Designing an antibody against UPF0235 protein OQ273_21240

The target, from Hoeflea prorocentri: MVLNVRLTPGASVDDLPGIESGADGRSYLKARVRSVAEKGKANMALITLLSKRTGLAKSSIHIRSGGKSRLKTVFLACAAGRMKDILARLENRS

The starting antibody Fv: VH: QVQLKESGPGLVAPSQSLSITCTVSGFSDTYYADHWVRQPPGKGLEWLGVIVGKLVQGYNSALMSRVSISKDNSKSQVFLKMKSLQTDDTAMYYCARGPIPTPDDPSTDLYWGQGTSVTVSS VL: QAVVTQESALTTSPGETVTLTCRSSTGAVTEENYANWVQEKPDHLFTGLIGGTSNRTPGVPARFSGSLIGDKAALTITGAQTEDEAIYFCALWHVFVLVFGGGTKLTVL

The two are predicted to dock like this:
Amino acid sequence: MVLNVRLTPGASVDDLPGIESGADGRSYLKARVRSVAEKGKANMALITLLSKRTGLAKSSIHIRSGGKSRLKTVFLACAAGRMKDILARLENRS
Amino acid sequence: QVQLKESGPGLVAPSQSLSITCTVSGFSDTYYADHWVRQPPGKGLEWLGVIVGKLVQGYNSALMSRVSISKDNSKSQVFLKMKSLQTDDTAMYYCARGPIPTPDDPSTDLYWGQGTSVTVSS
Amino acid sequence: QAVVTQESALTTSPGETVTLTCRSSTGAVTEENYANWVQEKPDHLFTGLIGGTSNRTPGVPARFSGSLIGDKAALTITGAQTEDEAIYFCALWHVFVLVFGGGTKLTVL
Repeated sequence: MVLNVRLTPGASVDDLPGIESGADGRSYLKARVRSVAEKGKANMALITLLSKRTGLAKSSIHIRSGGKSRLKTVFLACAAGRMKDILARLENRS
Repeated sequence: QVQLKESGPGLVAPSQSLSITCTVSGFSDTYYADHWVRQPPGKGLEWLGVIVGKLVQGYNSALMSRVSISKDNSKSQVFLKMKSLQTDDTAMYYCARGPIPTPDDPSTDLYWGQGTSVTVSS
Repeated sequence: QAVVTQESALTTSPGETVTLTCRSSTGAVTEENYANWVQEKPDHLFTGLIGGTSNRTPGVPARFSGSLIGDKAALTITGAQTEDEAIYFCALWHVFVLVFGGGTKLTVL
């Protein structure tokens, strides 16, 4: 599955504060990480944060585009039967 | 009870963009897979993509550079946007909605809209 | 790149049992493909029949059943009726991509 993420590096916290709409009409998962945008550190912190929230292994989480951009496309490798649970964890619906 | 209804522009000039809105009613669950599918004249069905919940999206790899799907749950609307249209994008366009499968309930059956005709011509 | 293949046409008679099949180019069809069956009638009237291999949409007649037979998904119509004359599409999930077959035209004579 593919997520649109807005990443804020160098924040005071590591968290997923919610969902926002972008100017393009797509929805974005907001993410903040303490790591700075340097040599992939913020991207790795994002993967760790998503792994903790979803229960997916880090090896199942891939940043597909937006390497330097704060707007990331993230691929989550999971079985379709896990999709509802993972969405509930990301959207704070449980 | 369950209804899906597409609303689109009908006629689009080549190289322009397409926007279609699907208005959905009669569903009680907030987690659905919302698909867009098209049927060119005299041909079979072509899946364009899906949005699941607010965040998860999948696209036909041949079209993914040109297609985006979004939704507004407050309005019960699902949106298709498609750019750089050409004459071979002429088709009936459908939205379809189905449940998200779980280990306990693998149902994925689809409820279909009536379709909207899109013609790409100068 | 998956290709989903169906019989192009089948003919049956009222009261007969007919089975339509759905094959994937990537290998055997399994429960992880969540096979869907969709009926098209004139004028572009699409009705979902089955999803998740065997789960009928509420309101779909019990004569329609879905299953896996060998390496394929199957739609069986037990006691076909004249109104079942239609085009039937299968669709298979390949992870997050849904792939439609070419459709089977069922004639009921």

Antibody residues carry H: or L: for the heavy or light chain, numbered sequentially along each, and target residues have no prefix. All structures and effects on binding are plausible estimates from computation, not measurements.

The site joins a helix, running from A80 to E91, to strands bearing M1, I19 and L29. Along the helix, H:D29 forms a salt bridge with K84, H:Y31 lies against K84, L87 and A88, and H:I100, H:T102 and H:P103 cover the end near G81. The CDR-H2 loop, including H:K54 and H:L55, spans helix and strands, while L:Y34 meets A80 and L:F96 meets M1 and M83. Each step is compared with the reference, the best design so far.

Step 1 swaps in H:Y59L, H:P101F and H:T102Y, and comes out far behind in the prediction. Originally H:Y59 grazes R26, H:P101 grazes A80 and G81, and H:T102 rests on K84. The variant cannot be placed reliably, so its contacts are unknown. Adjacent aromatic rings may be too bulky for CDR-H3 here.

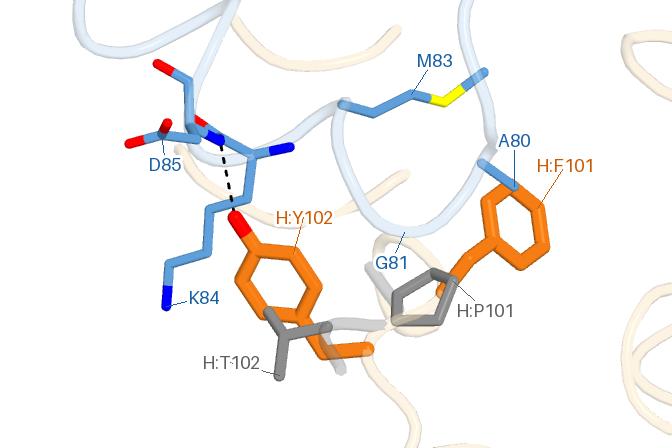
H:T102Y and H:P101F near A80, G81, M83 and K84, with old side chains gray, new ones orange and target residues blue. The close-ups each come from a single predicted structure, whose polar contacts are dashed; only those that persist from model to model count as bonds in the text.

Step 2, with H:Y31L, H:I100V and H:P103E, ranks about level. Leucine keeps K84 and L87 but gives up A88 and the tyrosine's hydrogen bond to E91. Valine keeps K84 without M83, and glutamate leaves G81. The H:D29 salt bridge and the H:K54 backbone bond to E91 also go, at surprisingly little net cost. The reference stays.

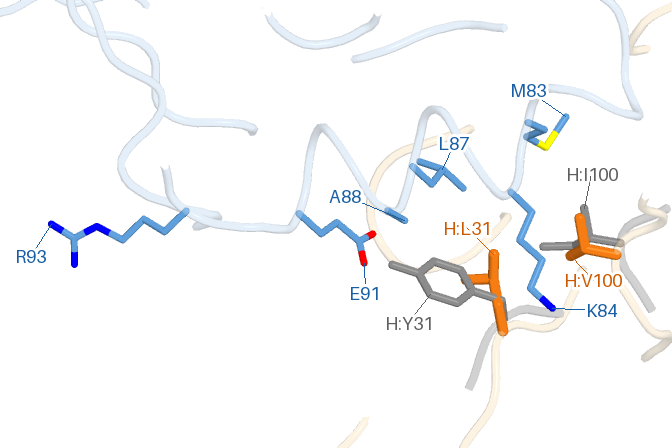
H:Y31L and H:I100V beside M83, K84, L87, A88 and E91.

Step 3 combines H:V52F, L:Y34E and L:F96L and again ties with the reference, which is retained. The phenylalanine at H:52 keeps M83 but loses L87, and H:K54 settles against E91. Both light-chain positions let go of the target, suggesting that their contacts with A80, M1 and M83 are not essential.

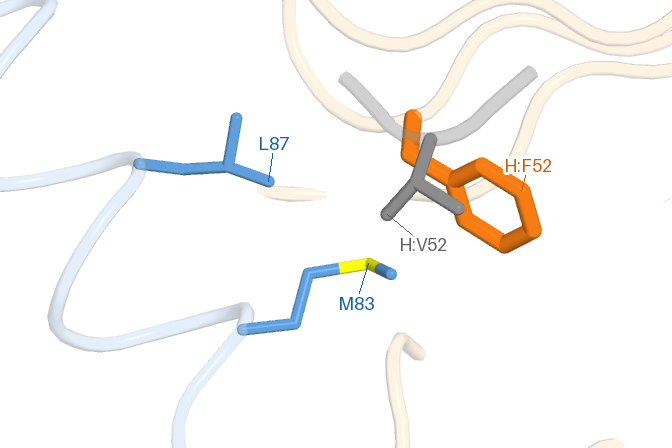
H:V52F beside M83 and L87.

Step 4 introduces H:G58R and H:P103E and ranks far higher, becoming the reference. The contacts at those positions do not explain it: H:58 has no stable partner before or after, and glutamate rests on G81 as proline did. Nearby, H:Y31 gains a hydrogen bond to N92, H:K54 leans on E91, and H:L55 reaches L87 as H:Y31 and H:V56 leave it. Perhaps replacing a flexible glycine reshapes CDR-H2, though neither swap is tested alone.

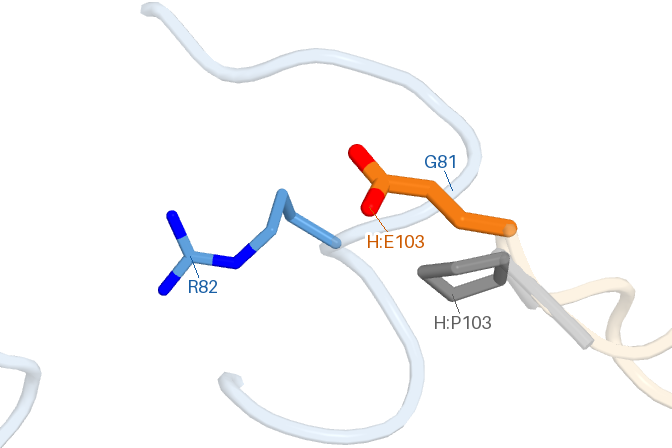
H:P103E beside G81 and R82.

In step 5, H:G53N and L:Y34N underperform badly in silico. The glycine skims L87 and E91, whereas asparagine skims only E91, and L:34 loses its faint touch on A80 and G81. H:Y31 parts from E91 and N92, and the H:K54 backbone bond to E91 breaks, while new contacts form at R26. A side chain at H:53 may push the loop out of position.

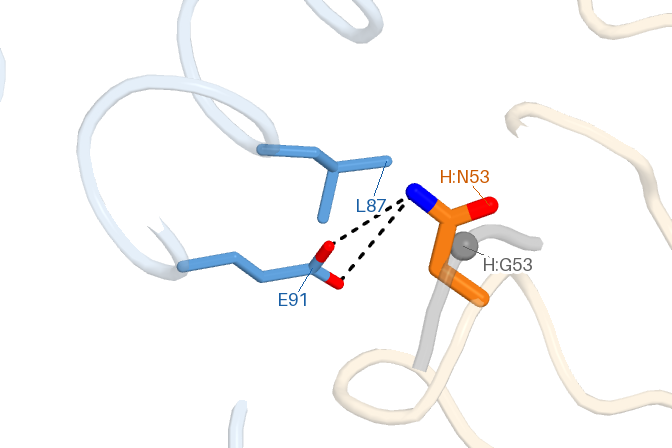
H:G53N beside L87 and E91.

Step 6 brings H:D29N, H:Y31K and H:K54Y, and is far inferior by the score. Neutral asparagine drops the salt bridge to K84, and lysine at H:31 only brushes K84 and A88, plausibly repelled by K84's positive charge. Tyrosine at H:54 keeps I19 and E91 but loses the backbone bond to S27, and the H:Q57 bond to G25 disappears too.

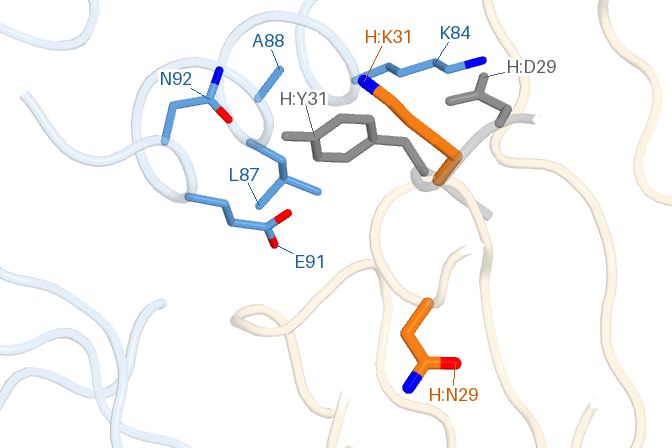
H:Y31K and H:D29N near K84, L87, A88, E91 and N92.

Step 7, with H:Y31W, H:E103I and L:F96Y, ranks lower. Tryptophan adds L87 but forfeits the hydrogen bond to N92. Isoleucine still rests on G81, and L:96 trades a marginal contact with M1 for one with F75. The K84 salt bridge and bonds to G25 and S27 vanish, so the larger ring may cover more helix while unsettling its neighbours.

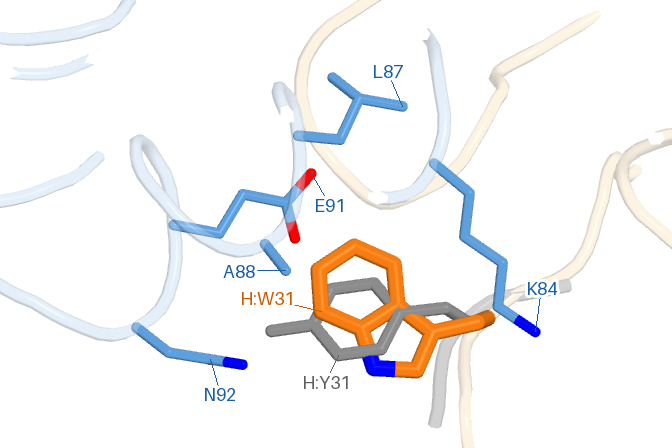
H:Y31W beside K84, L87, A88, E91 and N92.

Step 8 makes the swaps H:Y31L, H:A33E and H:P106R and comes out ahead in the prediction, so all three carry forward. Leucine keeps K84 and A88 while releasing E91 and N92, and the H:D29 salt bridge is lost. Neither H:33 nor H:106 engages the target before or after. The contacts leave the gain unexplained, but a modest nonpolar side chain seems sufficient at H:31.

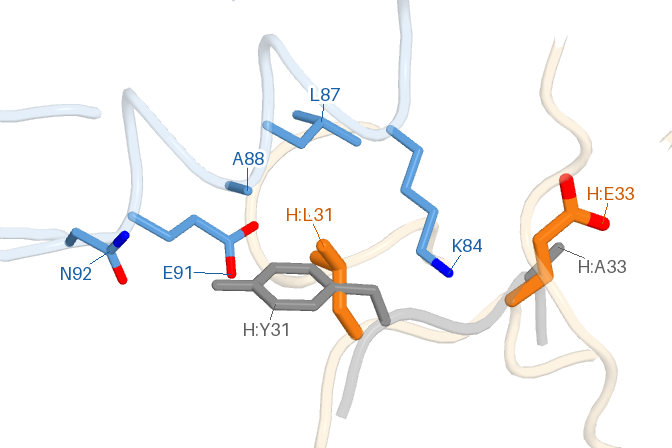
H:Y31L and H:A33E, shown with K84, L87, A88, E91 and N92.

With H:I100T and H:E103G, step 9 falls far behind. Isoleucine lies against K84, whose long hydrocarbon stem offers a nonpolar surface, but the smaller, polar threonine only grazes K84 and M83. Glycine likewise barely reaches G81. Both swaps loosen CDR-H3's fit to the helix, a likely cause of the drop.

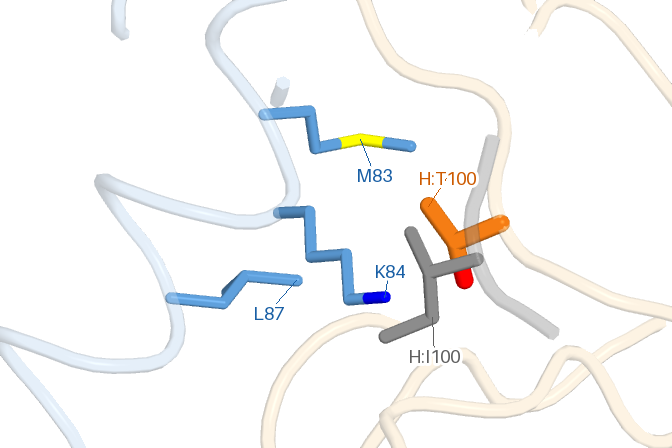
H:I100T beside M83, K84 and L87.

Step 10 tries H:V52T, H:Q57Y and H:Y59F and underperforms in silico. Threonine keeps L87 and adds M83, though it brings a hydroxyl into nonpolar surroundings. Glutamine at H:57 bonds to the backbone of both G25 and S27, whereas tyrosine keeps R26 and S27 but misses G25. Either change could be costly. H:59 has no lasting contact in either form.

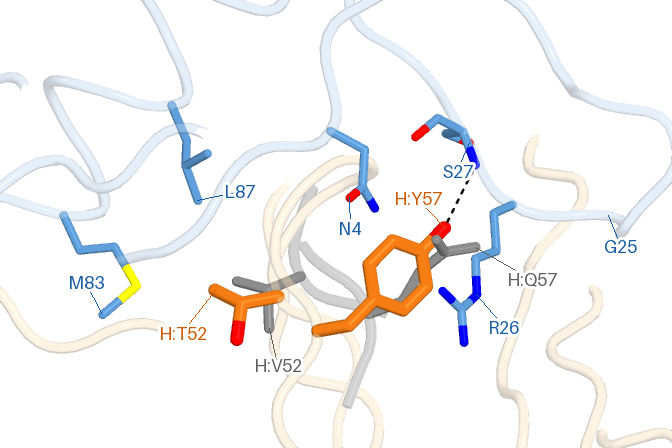
H:Q57Y and H:V52T near G25, R26, S27, M83 and L87.

Step 11 pairs H:T102S with L:V95D and draws level, so neither is kept. Serine rests on K84 as threonine does, suggesting the methyl group is dispensable. Aspartate brushes M1 and M83, which valine does not. New contacts from H:E103 to the G81 backbone, L:W93 to A80 and L:F96 to M83 bring no clear advantage.

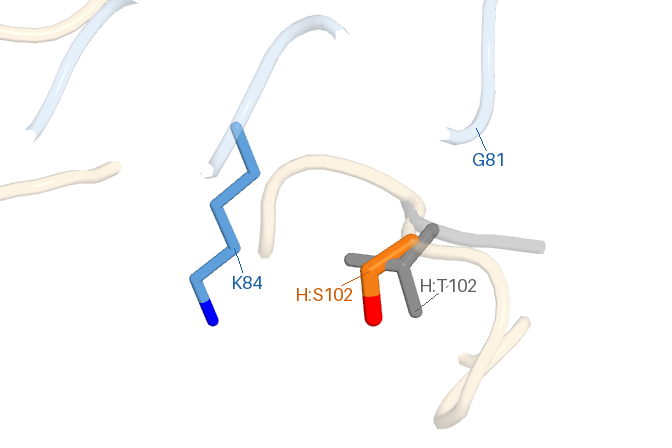
H:T102S beside G81 and K84.

Step 12, with H:K54M and H:I100D, ranks far lower. In the reference, H:K54 lies against I19 and E91 and H:I100 against K84, but the variant has no dependable predicted placement. Methionine removes a positive charge near E91, and aspartate puts a charge where a nonpolar side chain sat. Either might be responsible.

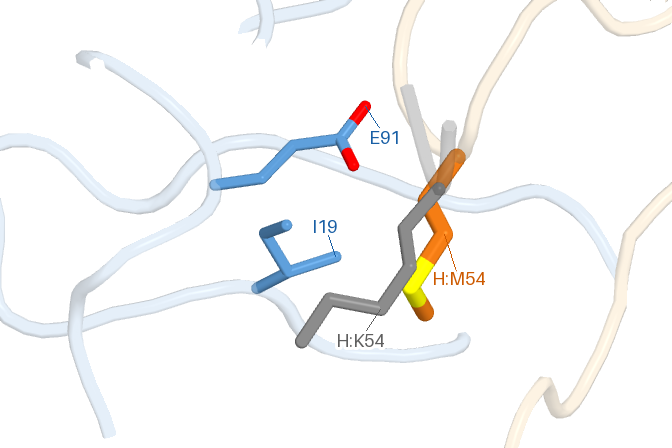
H:K54M beside I19 and E91.

Step 13 swaps in H:K54E and L:Y34F and is inferior by the score. Glutamate preserves the contacts with I19 and E91 and the backbone bonds to S27 and E91, but sets a negative charge close to E91. That repulsion is a plausible cause, though L:34 also loses its slight contact with A80.

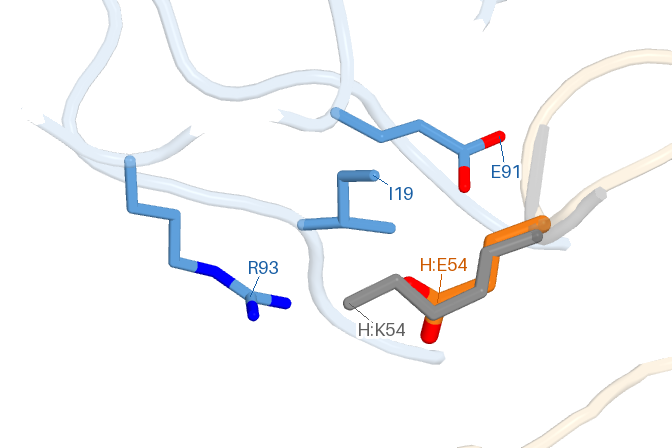
H:K54E near I19, E91 and R93.

In step 14, H:Y32V, L:W93K and L:V95D outperform the reference in silico and are carried forward. H:32 and L:93 have no stable target contact before or after, and the aspartate again just brushes M1 and M83. Elsewhere, the H:D29 salt bridge to K84 returns, L:Y34 settles on A80 and L:F96 on M83. Removing bulky rings may let the loops seat better, an indirect effect.

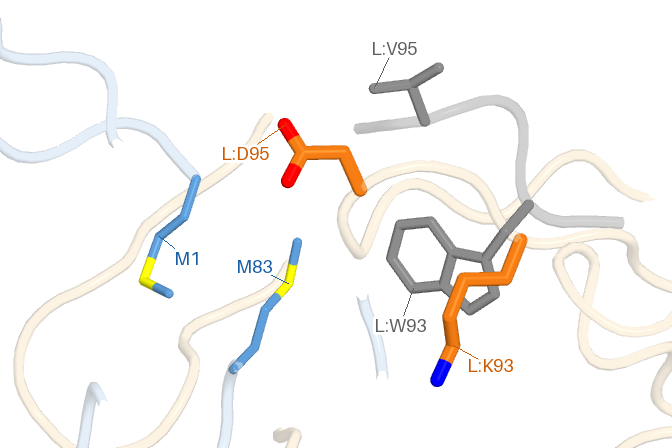
L:V95D and L:W93K near M1 and M83, with the old binder laid onto the new pose.

Step 15, with H:I51Y, H:L55M and L:E32I, comes out behind in the prediction. Tyrosine turns a faint contact with S27 into a hydrogen bond, but H:K54 loses its own bond there. Leucine at H:55 sits among L3, I19, L29, L87 and L90, whereas methionine trades L3 for E91. H:V56 leaves M1, and L:32 no longer grazes A80. Branched leucine may fit this hydrophobic pocket better.

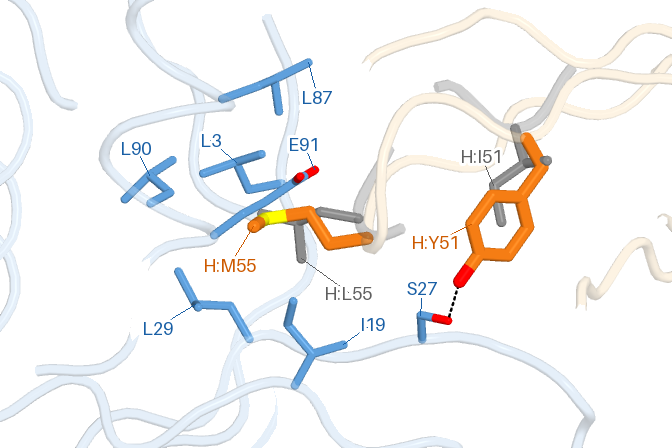
H:L55M and H:I51Y among L3, I19, S27, L29, L87, L90 and E91.

Step 16 combines H:G53T, H:I100T and L:Y34R and ranks far lower. Threonine at H:53 gains a hydrogen bond to E91, but H:K54 loses its hold on that residue and H:L31 leaves A88. H:T100 stays on K84, while arginine only skims A80. As in step 5, filling the glycine's space may displace CDR-H2, although both steps also alter L:Y34.

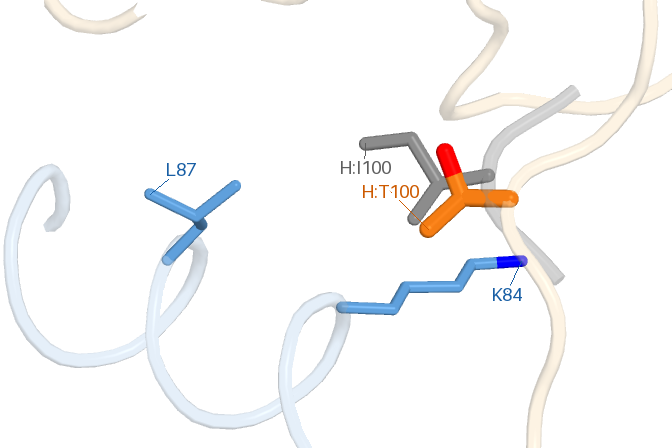
H:I100T beside K84 and L87.

The best design is that of step 14, which ranks far above the start and has a confidently predicted interface. It carries H:Y31L, H:Y32V, H:A33E, H:G58R, H:P103E, H:P106R, L:W93K and L:V95D.

Its sequence: VH: QVQLKESGPGLVAPSQSLSITCTVSGFSDTLVEDHWVRQPPGKGLEWLGVIVGKLVQRYNSALMSRVSISKDNSKSQVFLKMKSLQTDDTAMYYCARGPIPTEDDRSTDLYWGQGTSVTVSS VL: QAVVTQESALTTSPGETVTLTCRSSTGAVTEENYANWVQEKPDHLFTGLIGGTSNRTPGVPARFSGSLIGDKAALTITGAQTEDEAIYFCALKHDFVLVFGGGTKLTVL

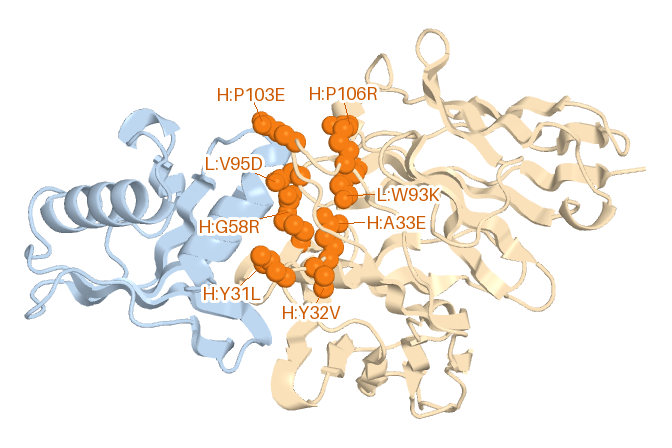
The whole final complex, with the target pale blue, the binder pale orange and side chains that differ from the start as orange spheres.

Because the swaps come in groups, lessons about single positions are inferences. The predictions favor a CDR-H2 that grips both helix and strands: glycine at H:53, lysine at H:54 beside I19 and E91, leucine at H:55 in the hydrophobic pocket, and glutamine at H:57 bonding to the G25 and S27 backbone. Around K84 they favor moderate nonpolar side chains at H:31 and H:100 and a small one at H:102. The H:D29 salt bridge suits the site but appears optional, and the light chain adds peripheral contacts at A80 and M83.

The predictions disfavor a side chain at H:53, a negative charge at H:54, lysine or tryptophan at H:31, polar residues at H:100, and paired aromatics at H:101 and H:102. Each predicted gain includes swaps with no stable target contact, so the residues supporting the loops deserve attention alongside those that touch the target.